Student: The target is a thiol-disulfide isomerase from Bacillales.

Target sequence: MNIKYYSRPGCGLCEEGIELLKIVQEDVPFTIEEINIETDDSLHERFMLMIPVVEKNGEIVQYGLLDYVTLLEGLAIEEG

Starting binder sequence: GGHMSSKERKKELERELNRRFQEIMDDIVRRAAEIKAGDRKAWEEIMKEYDEMVENYEAAKEAILALN

Predicted complex (target, then binder):
């Protein structure tokens, strides 16, 4: 399972979110594709006030204020 | 039974904090999607709201983590 993590340099919530996501990764197998939204104008426009965004298979699992339980439940559902 | 560890209580408080601030963030995102390109004043105002929300969230989260 590959997930996309939309962020940008200097985003404090993004720095916290990636650390949290790596902790969830200890319990649920997935790979993380980190995407810097500043590299694409359409991504920047979509996500600049939403980051960090955790996306699985085109659907947003959680954005903004990420928490362990929501991420664990959202990413573990793929196994069900 | 009814006893919760300090760690479990902090997690409950963080979840409640995240829910409350996420509602604020959802509103900001919704309003930002309606801002027209070139509307500098509206964009500056909403970016300021976003920054203040993040600052307030971080301060509240740190206060929760500092609880005994």
């Amino acid at each position: 399972m590959n997930i996309k993590y939309y962020s940008r340099p200097g985003c404090g919530l993004c720095e916290e979110g990636i650390e949290l996501l790596k902790i969830v990764q200890e319990d649920v197998p997935f790979t993380i594709e980190e995407i810097n939204i500043e590299t694409d104008d359409s991504l920047h426009e979509r996500f600049m006030l939403m980051i960090p965004v955790v996306e699985k298979n085109g659907e947003i699992v959680q954005y903004g204020l990420l928490d362990y339980v929501t991420l664990l439940e959202g990413l573990a559902i793929e196994e069900g | 039974g009814g006893h919760m560890s300090s760690k479990e209580r902090k997690k409950e408080l963080e979840r409640e904090l995240n829910r409350r601030f996420q509602e604020i963030m959802d509103d900001i995102v919704r309003r930002a999607a309606e801002i027209k390109a070139g509307d500098r004043k509206a964009w500056e105002e909403i970016m300021k709201e976003y920054d203040e929300m993040v600052e307030n969230y971080e301060a509240a989260k740190e206060a929760i983590l500092a609880l005994n």

All structures and effects here are computed predictions, and real binding may differ.

The first design changes the binder's tryptophan 43 to phenylalanine, in helix 2, where the tryptophan rests against the target's Met48. What happens?

Tutor: Predicted binding is about the same, so the starting sequence remains the working design. Phe43 also lies against Met48, which suggests that a smaller aromatic ring is enough for this contact.

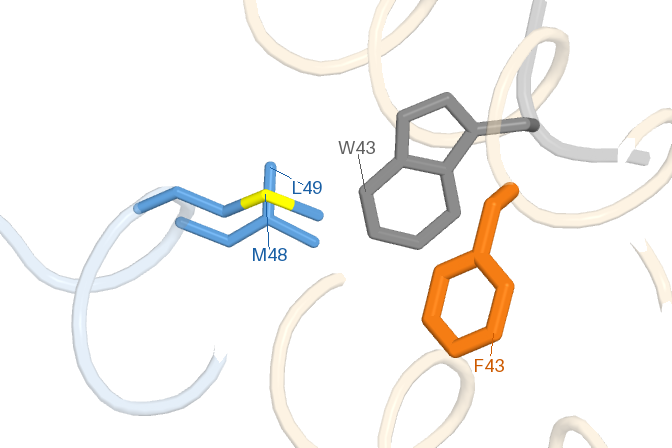
Tryptophan 43 to phenylalanine, with the old side chain gray, the new one orange, and the target's Met48 and Leu49 blue. Throughout, dashed lines are the polar contacts of just the one model drawn; the discussion ignores those that don't recur across predictions.

Student: In helix 1, the binder's Gln22 hydrogen bonds to the backbone of the target's Leu65. What about glutamine 22 to glutamate?

Tutor: That design is a poorer predicted binder and is set aside. It has no reliable placement on the target, so its contacts are unknown. Glutamate has glutamine's shape but carries a charge and cannot donate a hydrogen bond, which may suit this backbone poorly.

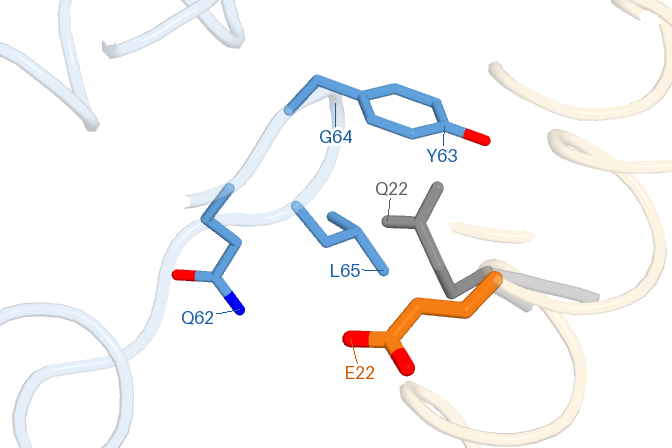
Glutamine 22 to glutamate, with the target's Gln62, Tyr63, Gly64 and Leu65.

Student: And glutamine 22 to leucine, at that same backbone contact?

Tutor: This is expected to be a weaker binder too, with no dependable bound structure, so Gln22 stays. Leucine's side chain cannot form hydrogen bonds, and hydrophobic bulk apparently does not compensate.

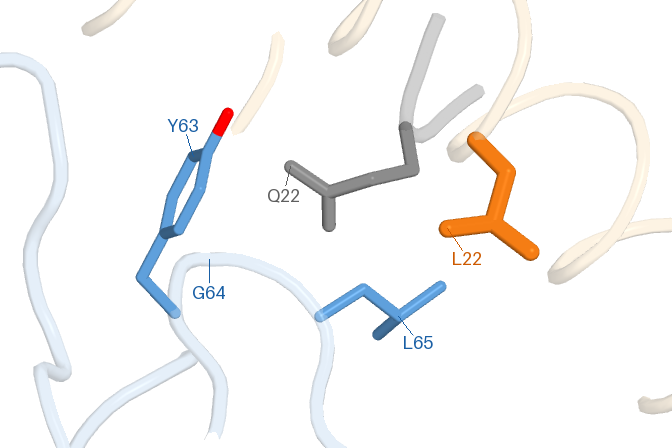
Glutamine 22 to leucine, beside the target's Tyr63, Gly64 and Leu65.

Student: One turn along, the binder's Asp26 hydrogen bonds to the target's Tyr63. How does aspartate 26 to serine fare?

Tutor: It gives a poorer predicted binder and is dropped. The complex is uncertain, but serine, shorter and uncharged, may fail to reach the tyrosine as the carboxylate does.

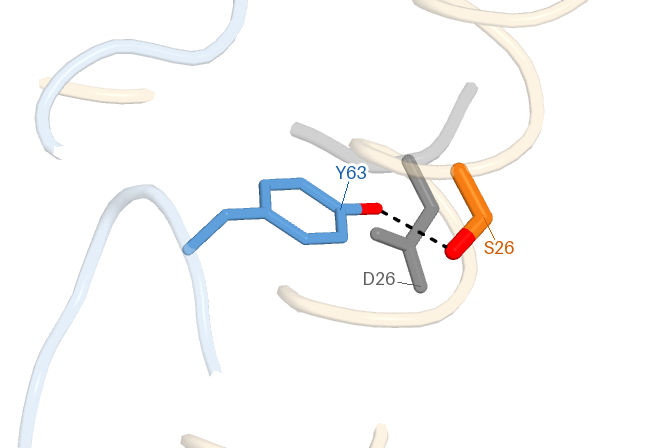
Aspartate 26 to serine, with the target's Tyr63.

Student: The binder's Tyr57, in helix 2, lies against the target's Leu13 and Leu65. What does tyrosine 57 to valine do?

Tutor: Expected binding hardly changes, and the working design keeps tyrosine. Val57 still meets Leu65 but loses Leu13, so that second contact seems dispensable in this setting.

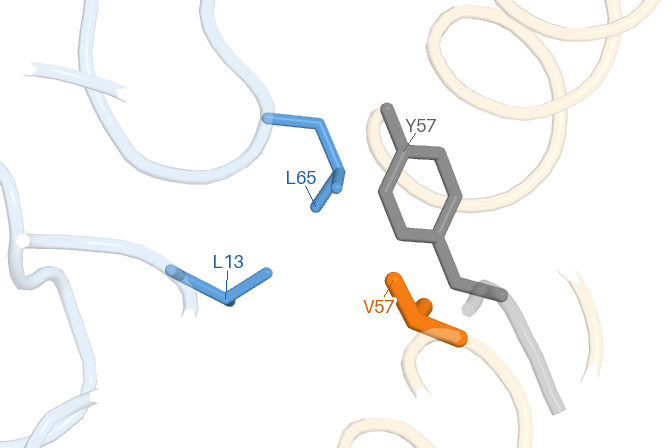
Tyrosine 57 to valine, with the target's Leu13 and Leu65.

Student: What about isoleucine 28 to phenylalanine, in the binder's helix 1? The isoleucine only grazes the target's Leu49.

Tutor: The result is a poorer predicted binder, so Ile28 stays. No clear binding arrangement emerges. A rigid ring might crowd the interface or the binder's own helices, but there are no contacts to confirm that.

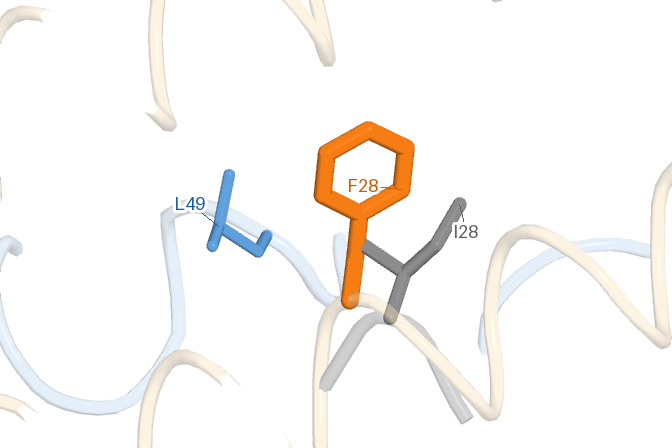
Isoleucine 28 to phenylalanine, near the target's Leu49.

Student: The binder's Glu58, in helix 2, makes no consistent contact with the target. What comes of glutamate 58 to phenylalanine?

Tutor: This is a better predicted binder, and it becomes the working design. Phe58 settles against Gly12, Leu13 and Glu16 on a target helix. Glycine has no side chain, which probably leaves room for a ring beside the leucine. Removing a negative charge near Glu16 may also help.

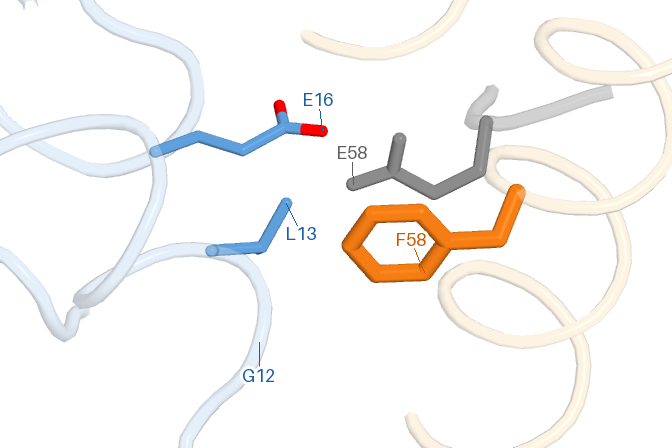
Glutamate 58 to phenylalanine, with the target's Gly12, Leu13 and Glu16.

Student: On the same binder helix, Tyr50 leans on the target's Leu49. How about tyrosine 50 to isoleucine?

Tutor: It is expected to be a weaker binder than the working design and is not kept. Its position on the target is unresolved. Perhaps a short, branched side chain cannot cover Leu49 as a flat ring does.

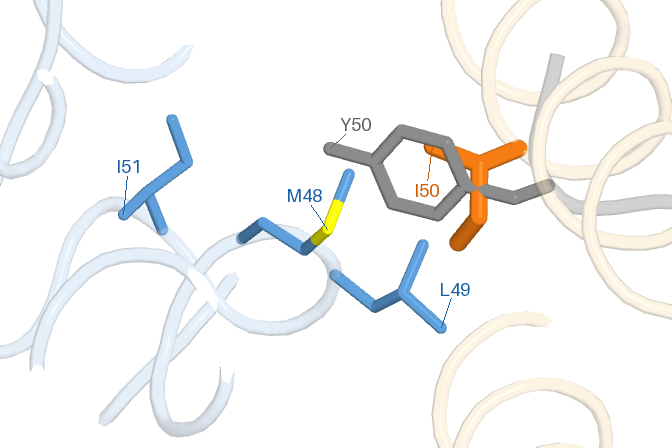
Tyrosine 50 to isoleucine, with the target's Met48, Leu49 and Ile51.

Student: Back at the binder residue that touches the target's Leu13 and Leu65, what about tyrosine 57 to phenylalanine?

Tutor: That makes a poorer predicted binder, with no trustworthy placement, so Tyr57 remains. Only a hydroxyl is removed, yet valine also lacks it and is tolerated in the starting design. The neighbouring Phe58 might matter, but the contacts do not explain the difference.

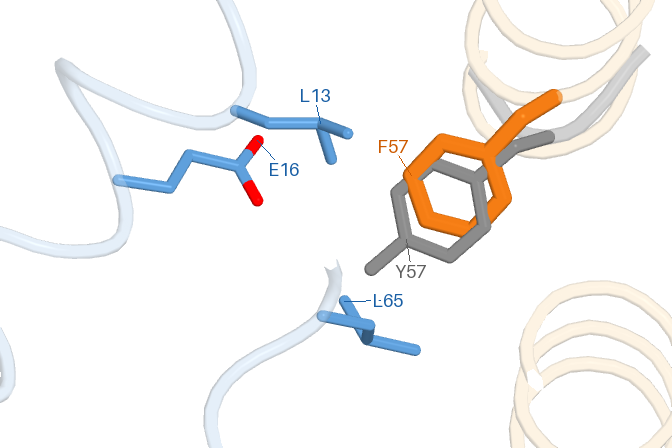
Tyrosine 57 to phenylalanine, with the target's Leu13, Glu16 and Leu65.

Student: The binder's Lys61, in helix 2, lies along the target's Glu16 and forms a salt bridge with it. What follows from lysine 61 to arginine?

Tutor: A weaker binder is expected, and lysine stays. Arg61 keeps the salt bridge but loses the packing against Glu16, while the binder's Asn18 gains contact with the target's Leu65. The fit of the side chain seems to matter along with its charge.

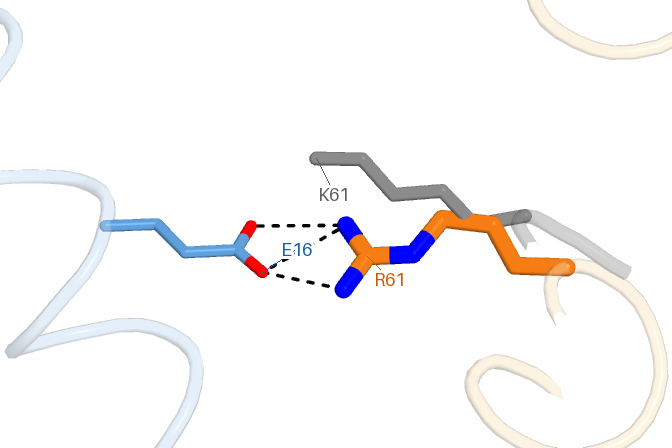
Lysine 61 to arginine, with the target's Glu16.

Student: In the working design, Asn18 on helix 1 only brushes the target's Leu65 and Leu66. What does asparagine 18 to lysine do?

Tutor: It yields a far better predicted binder, which becomes the working design. Lys18 packs against Leu65 and hydrogen bonds to the backbone of Leu66. Its long carbon chain plausibly covers one leucine while carrying the amino group to the other's backbone. Elsewhere, the binder's Tyr57 gains packing and a hydrogen bond with the target's Glu16, while Phe58 loses its contact with that glutamate, so part of the benefit may be indirect.

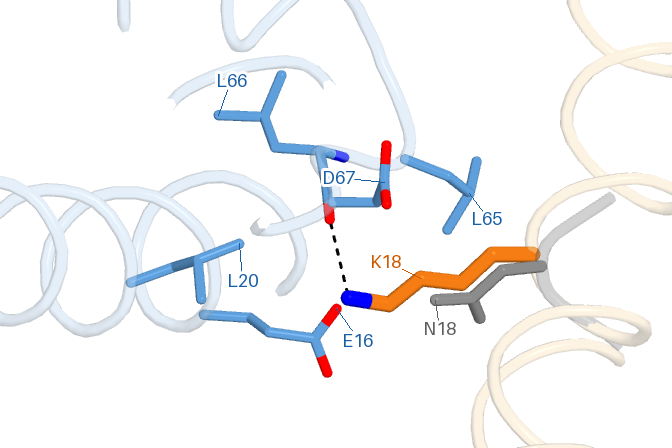
Asparagine 18 to lysine, with the target's Glu16, Leu20, Leu65, Leu66 and Asp67.

Student: The binder's Gln22 now hydrogen bonds to the target backbone at Tyr63 and Leu65. What about glutamine 22 to asparagine?

Tutor: This is expected to be a much weaker binder and is discarded. No convincing complex is predicted. Asparagine offers the same amide on a chain one carbon shorter, so reach is probably as important here as hydrogen bonding.

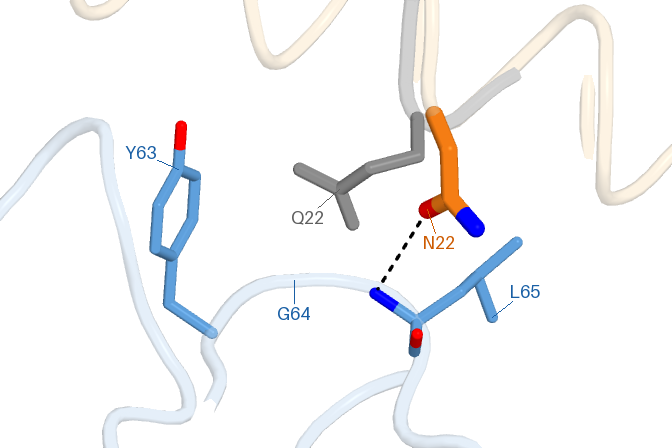
Glutamine 22 to asparagine, with the target's Tyr63, Gly64 and Leu65.

Student: And aspartate 26 to glutamine, where the binder hydrogen bonds to the target's Tyr63?

Tutor: The design is a poorer predicted binder, so Asp26 is retained. Gln26 hardly reaches Tyr63, and the hydrogen bond disappears. The target's Leu65 also gains packing from the binder's Gln22 and loses it from Phe21. A neutral, flexible amide is likely a worse partner for the tyrosine than a compact carboxylate.

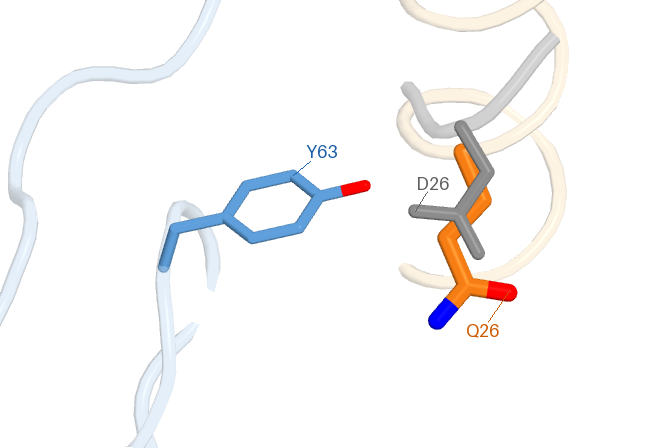
Aspartate 26 to glutamine, with the target's Tyr63.

Student: What happens with tyrosine 50 to histidine, at the binder's contact with the target's Leu49?

Tutor: It is expected to be a stronger binder and takes over as the working design. His50 keeps the packing against Leu49 and adds a hydrogen bond to its backbone, and the binder's Val29 now touches that leucine too. Histidine seems to supply both a flat ring and a well-placed nitrogen, and isoleucine has neither.

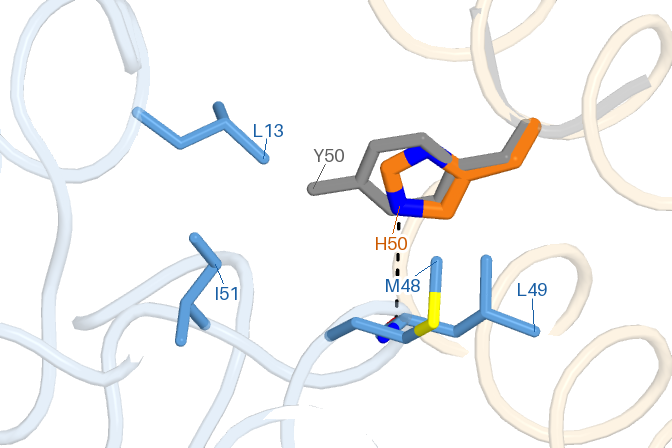
Tyrosine 50 to histidine, with the target's Leu13, Met48, Leu49 and Ile51.

Student: The binder's Asp27, in helix 1, has no lasting contact with the target. How does aspartate 27 to serine turn out?

Tutor: Predicted binding is essentially unchanged, and the mutation is not carried forward. Ser27 makes no regular contact either, so the position probably lies outside the interface.

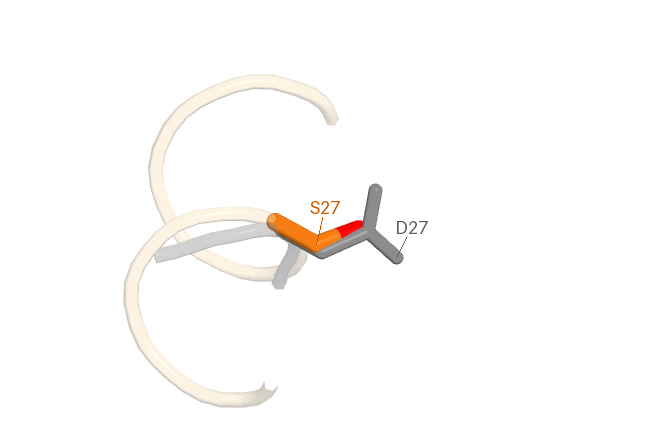
Aspartate 27 to serine, with no target residue close enough to draw.

Student: What about aspartate 26 to tryptophan, again replacing the hydrogen bond partner of the target's Tyr63?

Tutor: That is a poorer predicted binder, and aspartate stays. Trp26 lies against Tyr63 without the hydrogen bond. Together with serine and glutamine, this suggests that the carboxylate's bond is hard to replace, even with a large contact surface.

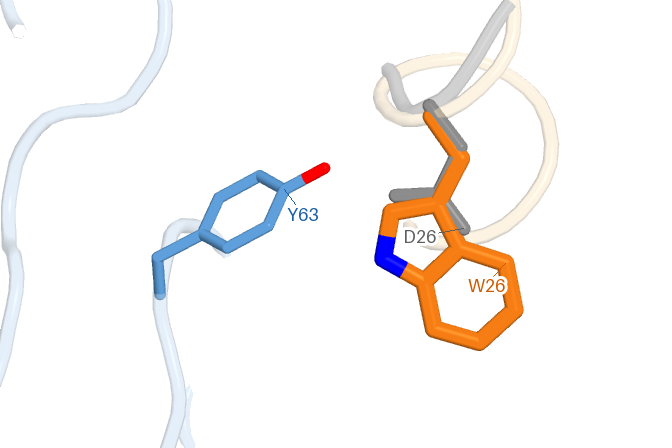
Aspartate 26 to tryptophan, with the target's Tyr63.

Student: In helix 2, the binder's Asp51 has no stable partner on the target. What does aspartate 51 to serine change?

Tutor: The design is a comparable predicted binder, so the working design stands. Ser51 finds no partner either, which likely explains why losing the charge matters little.

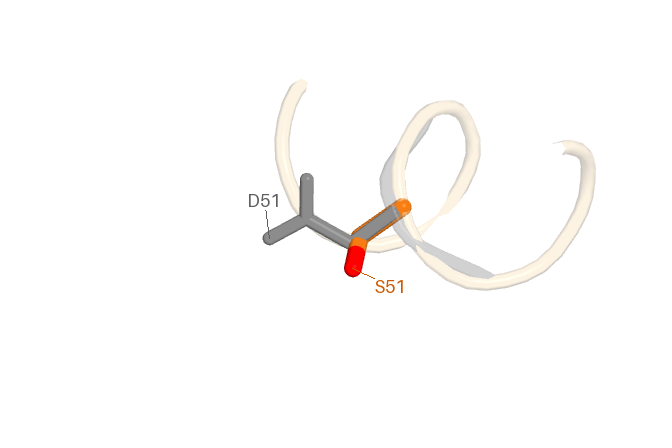
Aspartate 51 to serine, with no target residue near enough to show.

Student: The binder's Lys18 rests on the target's Leu65 and bonds to the Leu66 backbone. With His50 in place, what does lysine 18 to asparagine do?

Tutor: The reversal is expected to give a weaker binder, so lysine is kept. Asn18 merely skims Leu65, and the binder's Tyr57 loses its packing and hydrogen bond with the target's Glu16. That supports the idea that Lys18 helps both directly and through Tyr57.

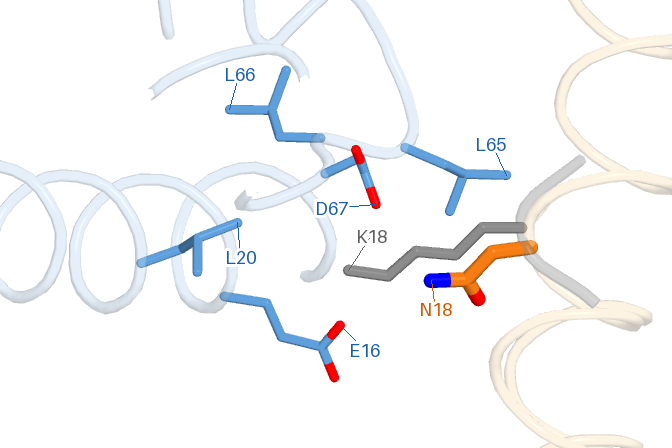
Lysine 18 to asparagine, with the target's Glu16, Leu20, Leu65, Leu66 and Asp67.

Student: And glutamine 22 to tyrosine, where the binder hydrogen bonds to the backbone of the target's Leu65?

Tutor: It is a far poorer predicted binder and is dropped. Its bound arrangement is uncertain, but the bulky ring probably cannot fit where glutamine's amide meets the backbone.

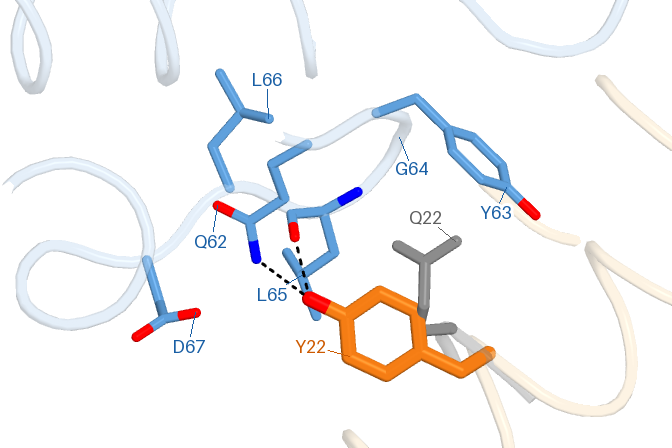
Glutamine 22 to tyrosine, with the target's Gln62 through Asp67.

Student: Which design comes out best overall?

Tutor: The one combining glutamate 58 to phenylalanine, asparagine 18 to lysine and tyrosine 50 to histidine. It is a far better predicted binder than the starting design, and its interface is modelled with confidence.

Final binder sequence: GGHMSSKERKKELERELKRRFQEIMDDIVRRAAEIKAGDRKAWEEIMKEHDEMVENYFAAKEAILALN

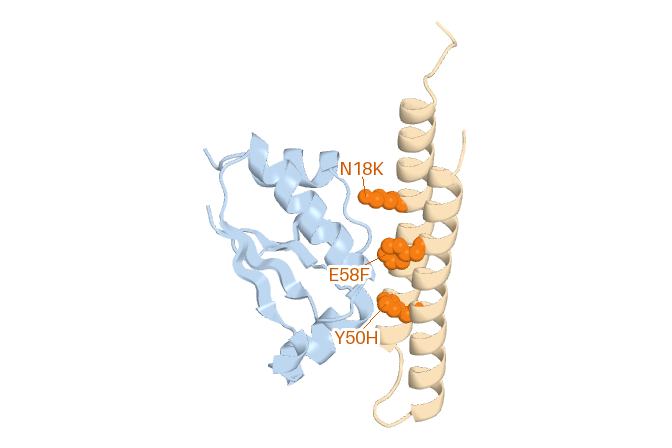
The whole final complex, with the target pale blue, the binder pale orange, and side chains that differ from the start as orange spheres.

Student: So what does this target want from a binder?

Tutor: The predictions favor hydrophobic cover combined with well-placed hydrogen bonds, especially to the backbone of the target's loops. On the binder's helix 1, that means a long lysine at 18 for the target's Leu65 and Leu66, glutamine's amide at 22 for the Leu65 backbone, and aspartate's carboxylate at 26 for Tyr63. The binder's Phe21, Met25 and Val29 add nonpolar contacts around them, though no mutation tests their importance.

On helix 2, the predictions favor histidine at 50, a ring that can hydrogen bond to the target's Leu49, and phenylalanine at 58 over the target's Gly12 and Leu13. Tyrosine at 57 and lysine at 61 engage the target's Glu16. Either tryptophan or phenylalanine serves at 43 against the target's Met48, and binder positions 27 and 51 tolerate serine.

The changes to avoid start with replacing the binder's Gln22, where shorter, charged, nonpolar and aromatic substitutes all weaken predicted binding. The predictions also disfavor giving up Asp26, and placing phenylalanine at 28 or isoleucine at 50. Even similar side chains can lower expected binding, as phenylalanine at 57 and arginine at 61 show.